Substitutions in a minibinder against the phosphatase SixA

The target was SixA, a phosphohistidine phosphatase from Myxococcota.

Target sequence: MQVLLVRHGEAVDMRSAPTDHDRWLTDAGRQTVTRVGKALTSLGLQYSCIYTSPLVRAVQTAEIVAATQSSFRGPLEVHAALSSETGSTAQAVEPLEHAGDDDLVVMVTHMPKVGVLASHLCQLSTFPSFRTSSACLLSIEDGKGRLQWMLDPDALQLKRP

Starting minibinder, 63 residues: MRFKKSHREKIEYKGEEYSIFFFEENGKPKIHVTSIKGVVLKFDGDLYKSYEELLEEIKKELD

Predicted complex (target, then binder):
Amino acid sequence: MQVLLVRHGEAVDMRSAPTDHDRWLTDAGRQTVTRVGKALTSLGLQYSCIYTSPLVRAVQTAEIVAATQSSFRGPLEVHAALSSETGSTAQAVEPLEHAGDDDLVVMVTHMPKVGVLASHLCQLSTFPSFRTSSACLLSIEDGKGRLQWMLDPDALQLKRP
Amino acid sequence: MRFKKSHREKIEYKGEEYSIFFFEENGKPKIHVTSIKGVVLKFDGDLYKSYEELLEEIKKELD
């Protein structure tokens, strides 16, 4: 199976929203996520399902990622353990227990959790850094993950380890 | 309001499409309503007994 880890797009400043939970994507953030989503689809990725943090900026990112793959027909769901504020790593990865061998599971979340998840799944000694709107593809075989690439959100280029 | 599994419903209201997300957080049912235009509403699932009751409240908030 494969996992696509996505950090939410650029969001408005803390002072612009009632709470951190409510910070929404900027116009630039929406445009960058749209370009990233189109690039991901052009790479031939076929999402099976999409999970997102409940925070507004993550939900908006997930909706754009889904919308930029017009062939996507799977579920898009909130998974509370992907929140920046709550949820253990074990809870965050729980949906992967029921994924099939040919599934591509998308997870939209925050720094540092997105880097922690990549490190946990791939047994890395360090946590990869994610820019807003960046994405990372992992392959999981026999319960062991391997980082395939990171997508740069500005250049739309793959960086391989 | 109880539901067996996290899921998303789509509705159309006054010409705009909304997503209604149903999920559980720390054993408590939560409901978030979003649109691509950036509308965001949040509801405590424990306050509503049925989907119909919830929809009435969502429409009130969107008015």

The site combined a hydrophobic patch (target Pro54, Val56, Val59, Leu76 and Val78) with polar His21, Asp22 and Glu63, and the binder faced it mainly with beta strands. All structures and outcomes here were predicted rather than measured, and real binding may differ. Substitutions always refer to the binder, and each mutant was made from the current lead, initially the starting design.

1. Phe23Leu + Thr34Ser changed a ring lying against target Pro54, Val78 and Ala80, and a threonine grazing Val59 and Glu63. The result was predicted to be a far looser binder than the current lead. It could not be placed reliably, possibly because it covered less hydrophobic surface.

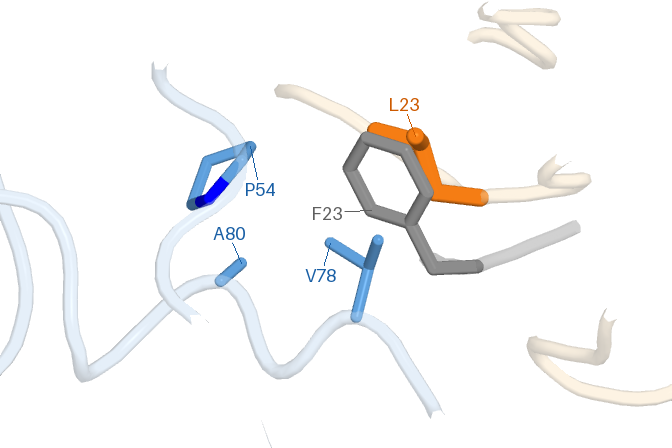
Phe23Leu beside target Pro54, Val78 and Ala80, with the old side chain gray, the new one orange and target residues blue. Each close-up shows one of several predicted models, with close polar atoms joined by dashes; the text follows the consensus of the predictions, so the two can differ.

2. Phe21Lys + His32Ser replaced a second-strand ring contacting target Val59, Glu63, Leu76 and Val78, and a histidine brushing His21 and Pro54. With these in place, expected binding was much worse. No dependable complex emerged; burying lysine among hydrophobic residues was a plausible cost.

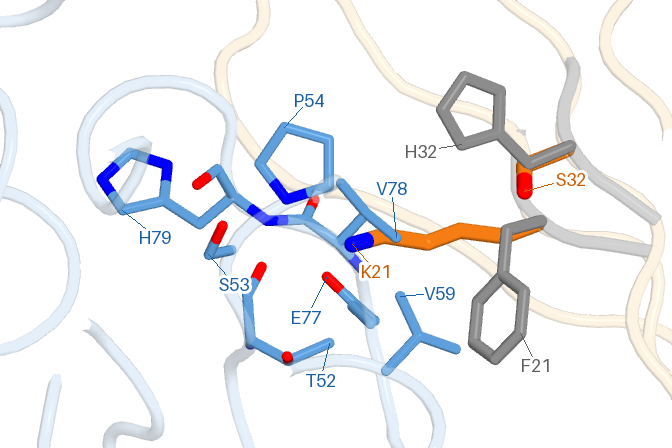
Phe21Lys + His32Ser overlaid on the earlier pose, near target Pro54, Val59 and Val78.

3. Arg8Phe + Phe23Val altered the first-strand arginine resting on target Leu76 and the ring over Pro54, Val78 and Ala80. The modelled complex showed severely impaired binding. Its geometry was uncertain, and neither substitution could be singled out.

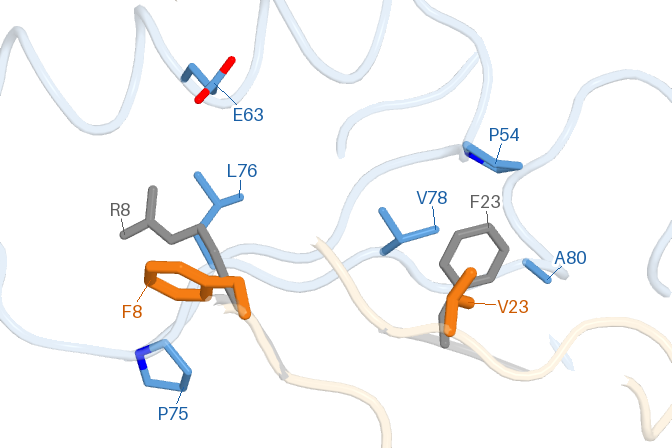
Arg8Phe + Phe23Val overlaid on the earlier pose, near target Pro54, Leu76 and Val78.

4. Glu25Arg + Lys42Ala reversed a charge beside target Ala80 and removed a lysine that hydrogen-bonded to His21 and formed a salt bridge with Asp22. This mutant was dropped, with far weaker predicted binding. It had no reliable placement, perhaps for want of the lysine's polar anchor.

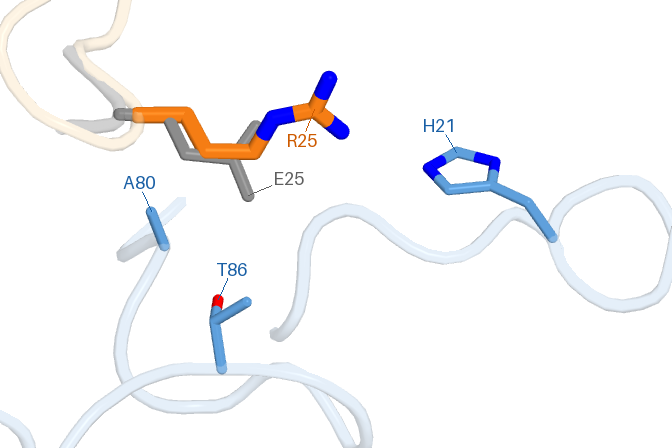
Glu25Arg overlaid on the earlier pose, near target His21, Ala80 and Thr86.

5. Phe23Leu + Ser35Ala again replaced the ring over target Pro54, Val78 and Ala80, now alongside a serine without lasting contacts. Computed binding worsened sharply. The interface was unresolved, and suspicion fell on the leucine shared with the first mutant, though it was never tested alone.

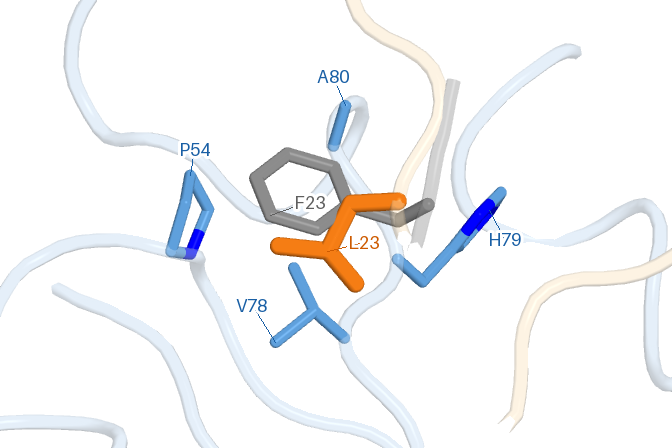
Phe23Leu overlaid on the earlier pose, near target Pro54, Val78, His79 and Ala80.

6. Lys37Asn changed a loop residue that made no persistent target contact. The substitution left predicted affinity about the same and was not kept. Asparagine also stayed free, and binder Phe23 lost its contact with target Ala80 at no apparent cost.

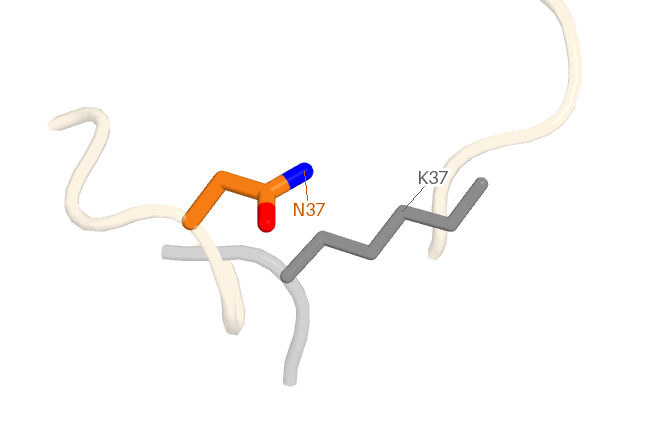
Lys37Asn, with no target residue close enough to draw.

7. Ser19Tyr enlarged a second-strand serine that hydrogen-bonded to target Glu63. The mutant was modelled as a much looser binder. No trustworthy arrangement emerged; tyrosine probably could not fit or reproduce the short serine's bond.

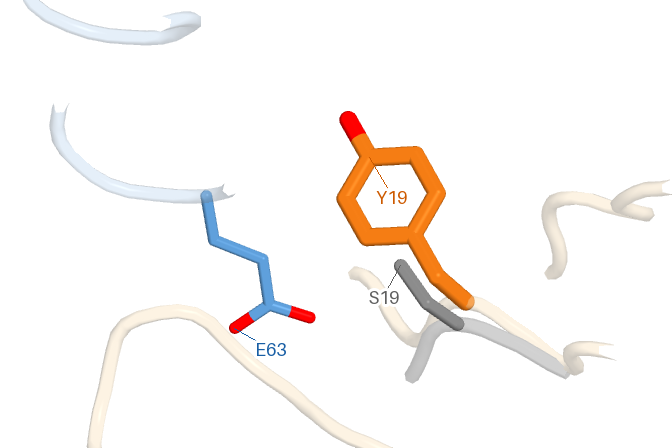
Ser19Tyr beside target Glu63.

8. Arg8Pro + Glu25Asp changed residues lying against target Leu76 and Ala80, respectively. With this pair, the binder was expected to bind worse. Its placement was uncertain, but proline lacks a backbone amide hydrogen and may have disturbed the first strand.

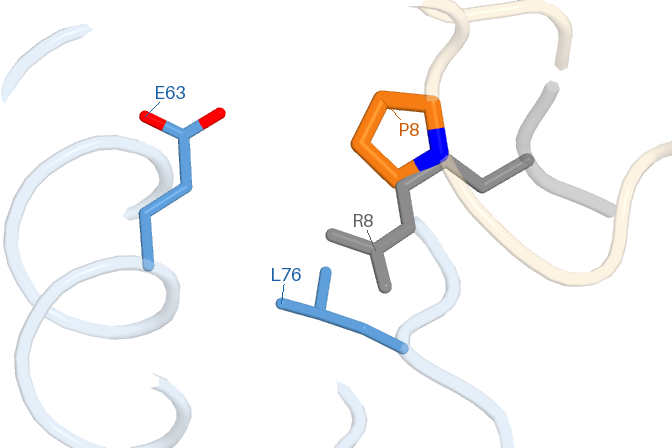
Arg8Pro near target Glu63 and Leu76.

9. Glu25Ile + Ser50Asn replaced the glutamate against target Ala80 and a loop serine without stable contacts. The complex showed essentially unchanged predicted binding, and the current lead stayed. Ile25 only skimmed target Ala80 and binder Phe23 lost it, again suggesting that this alanine contributed little.

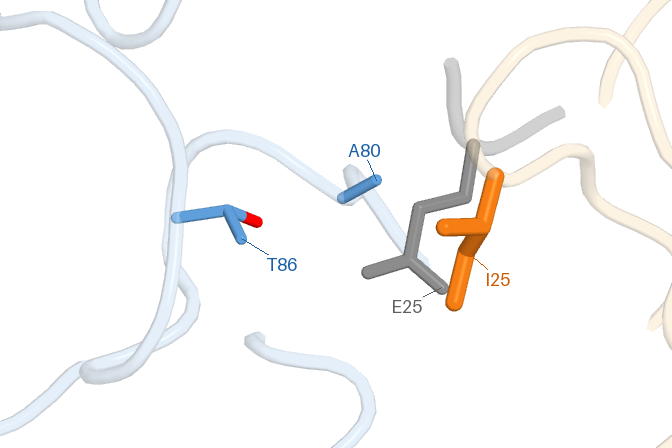
Glu25Ile near target Ala80 and Thr86.

10. His32Tyr replaced the third-strand histidine that lightly touched target His21 and Pro54. This mutant became the current lead, with far better predicted binding. Tyr32 hydrogen-bonded to the backbone of target Pro54 and leaned on Val59, so its longer reach probably supplied both polar and hydrophobic fit. Binder Ser6 and Glu25 also gained hydrogen bonds, to the target's Val78 backbone and His21 respectively, while contacts with Ala80 lapsed.

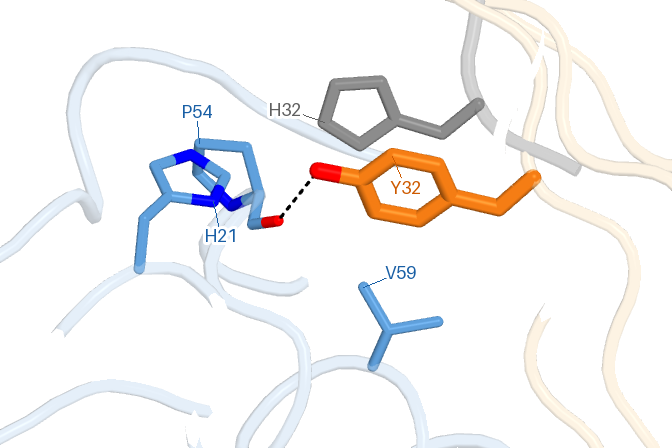
His32Tyr among target His21, Pro54 and Val59.

11. Ser6Arg + Ser19Tyr enlarged serines hydrogen-bonded to the target's Val78 backbone and Glu63, respectively. Predicted binding worsened greatly. The binder could not be positioned with confidence, and Ser19Tyr, already damaging alone, was the likelier cause.

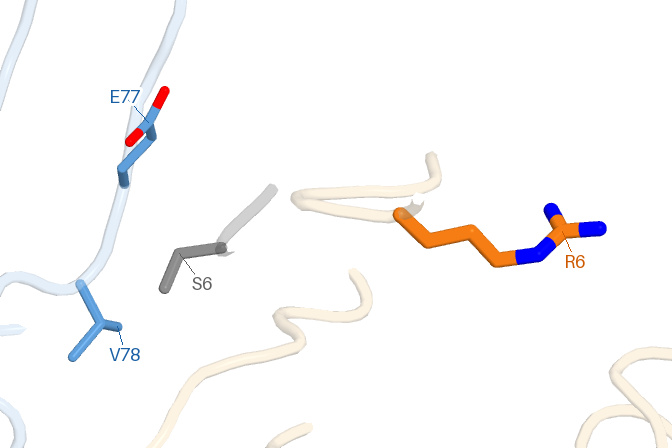
Ser6Arg overlaid on the earlier pose, beside target Glu77 and Val78.

12. Ser6Pro replaced the loop serine bonded to the backbone of target Val78. The substitution made little difference to computed affinity, and the current lead stood. Proline merely brushed target Glu77 and Val78, suggesting that the hydrogen bond was dispensable.

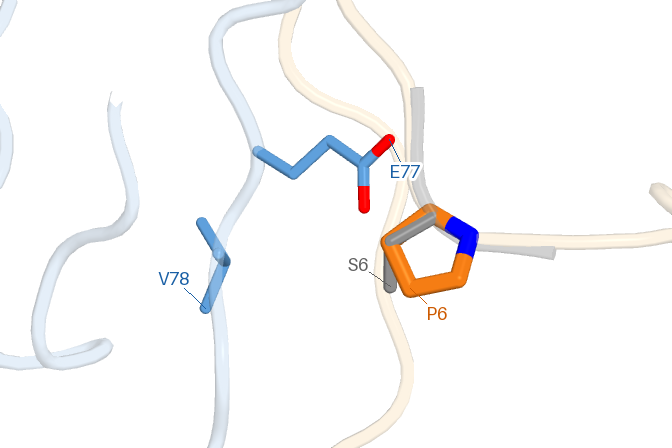
Ser6Pro beside target Glu77 and Val78.

13. Phe23Tyr + Lys42Arg changed the ring on target Pro54 and Val78 and the lysine engaging His21 and Asp22. The outcome was a far looser predicted binder. Both new residues retained those partners, but binder Ser6 lost its bond to target Val78, and binder Glu25 lost target His21 and Pro54. The larger side chains may have shifted the interface, at a cost that new contacts with target Val56 and Glu63 did not repay.

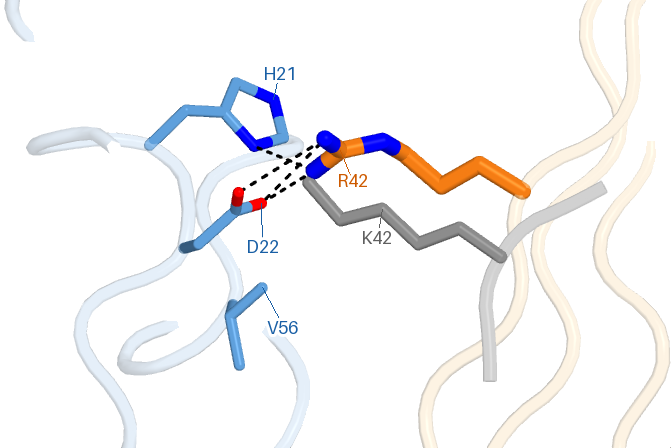
Lys42Arg near target His21, Asp22 and Val56.

14. Ser35Glu replaced a third-strand serine just within reach of target Glu63. With glutamate there, expected binding was much poorer. The local contact stayed marginal, while binder Glu25 lost its bond to target His21 and binder Val40 left target Gln60. Repulsion between the new carboxylate and target Glu63 was a plausible cause.

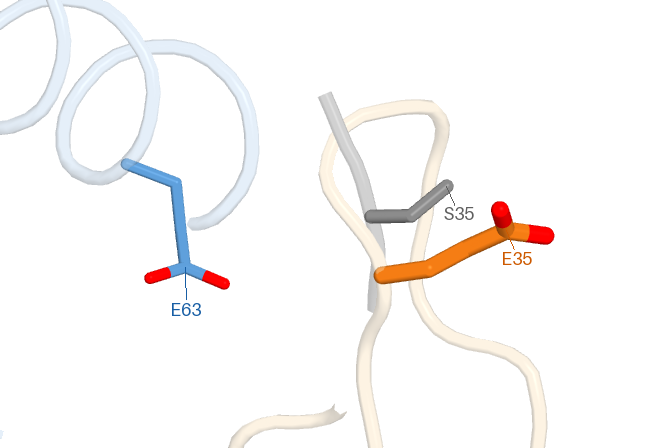
Ser35Glu beside target Glu63.

15. Ser6Pro + Val40Phe changed the serine bonded to target Val78 and a fourth-strand valine against Val56 and Gln60. The modelled complex showed improved binding, and both substitutions entered the current lead. Pro6 gave up the hydrogen bond, while Phe40 kept valine's partners and reached target Val59. Binder Phe21, Tyr32 and Ile36 gained contacts with target Glu63, Pro54 and Ile64, respectively. Since Ser6Pro alone was neutral, the ring's fuller coverage of the patch probably drove the gain.

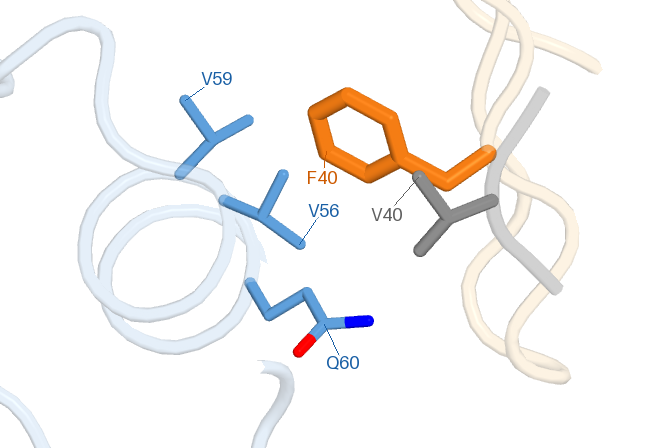
Val40Phe beside target Val56, Val59 and Gln60.

16. Phe23Val + Ile36Leu changed the ring on target Pro54 and Val78, and a loop isoleucine that touched Glu63 and Ile64 and hydrogen-bonded through its backbone to Arg30. Predicted binding held, and the pair was not adopted. Val23 lost target Pro54, but Leu36 added target Ala67 and binder Arg8 formed a salt bridge with target Glu63. Those gains may have compensated, or the ring mattered less in this interface.

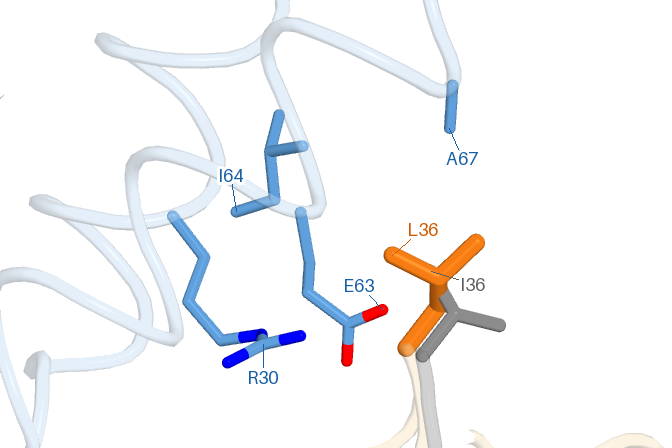
Ile36Leu among target Arg30, Glu63, Ile64 and Ala67.

17. Arg8Ile shortened the side chain lying against target Leu76. The substitution compromised predicted affinity. Isoleucine scarcely reached that leucine, suggesting that arginine's length, and perhaps its charge, was useful.

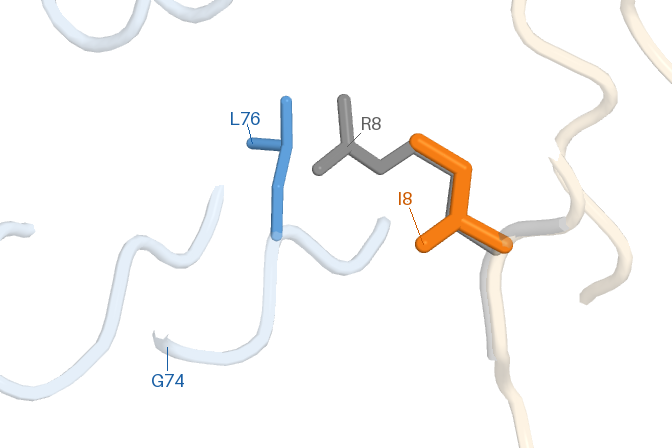
Arg8Ile near target Gly74 and Leu76.

18. Arg8Phe + Lys42Ala replaced the arginine on target Leu76 and the lysine bonded to His21 and Asp22. This mutant was discarded, with far worse computed binding. Phe8 still met target Leu76, whereas Ala42 made no lasting contact, and packing against target Gln60, Glu63 and Ile64 thinned. Losing the lysine was the likelier cause, although it was not isolated.

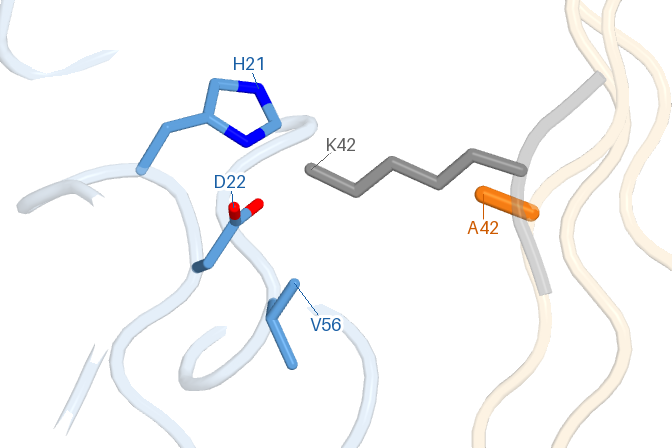
Lys42Ala near target His21, Asp22 and Val56.

The best design was mutant 15, carrying Ser6Pro + His32Tyr + Val40Phe. It had a confidently modelled interface and was predicted to bind far better than the start.

Final sequence: MRFKKPHREKIEYKGEEYSIFFFEENGKPKIYVTSIKGVFLKFDGDLYKSYEELLEEIKKELD

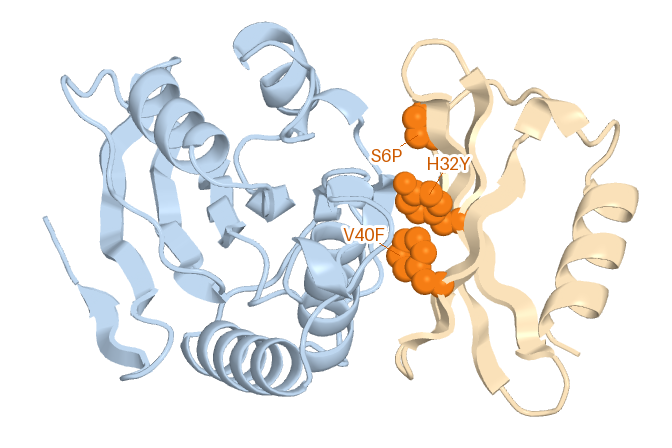
The final complex, with the target pale blue, the binder pale orange and side chains differing from the start as orange spheres.

For this target, the predictions favored aromatic side chains at binder positions 21, 32 and 40, gathered around target Val59. Tyr32, which also bonded to the target's Pro54 backbone, had the clearest support, followed by Phe40. Binder Phe23 covered target Pro54 and Val78, although valine was tolerated alongside Ile36Leu in the improved interface.

Around that core, they favored keeping a long arginine at binder position 8 against target Leu76, lysine at 42 for target His21 and Asp22, and an aliphatic residue at 36 against target Ile64. Binder Thr34 supplied a hydrogen bond to target Glu63, while binder positions 6, 37 and 50 tolerated some change. The clearest things to avoid were a bulky ring at position 19 and an acid at 35, both near target Glu63, and a shorter, branched side chain at 8.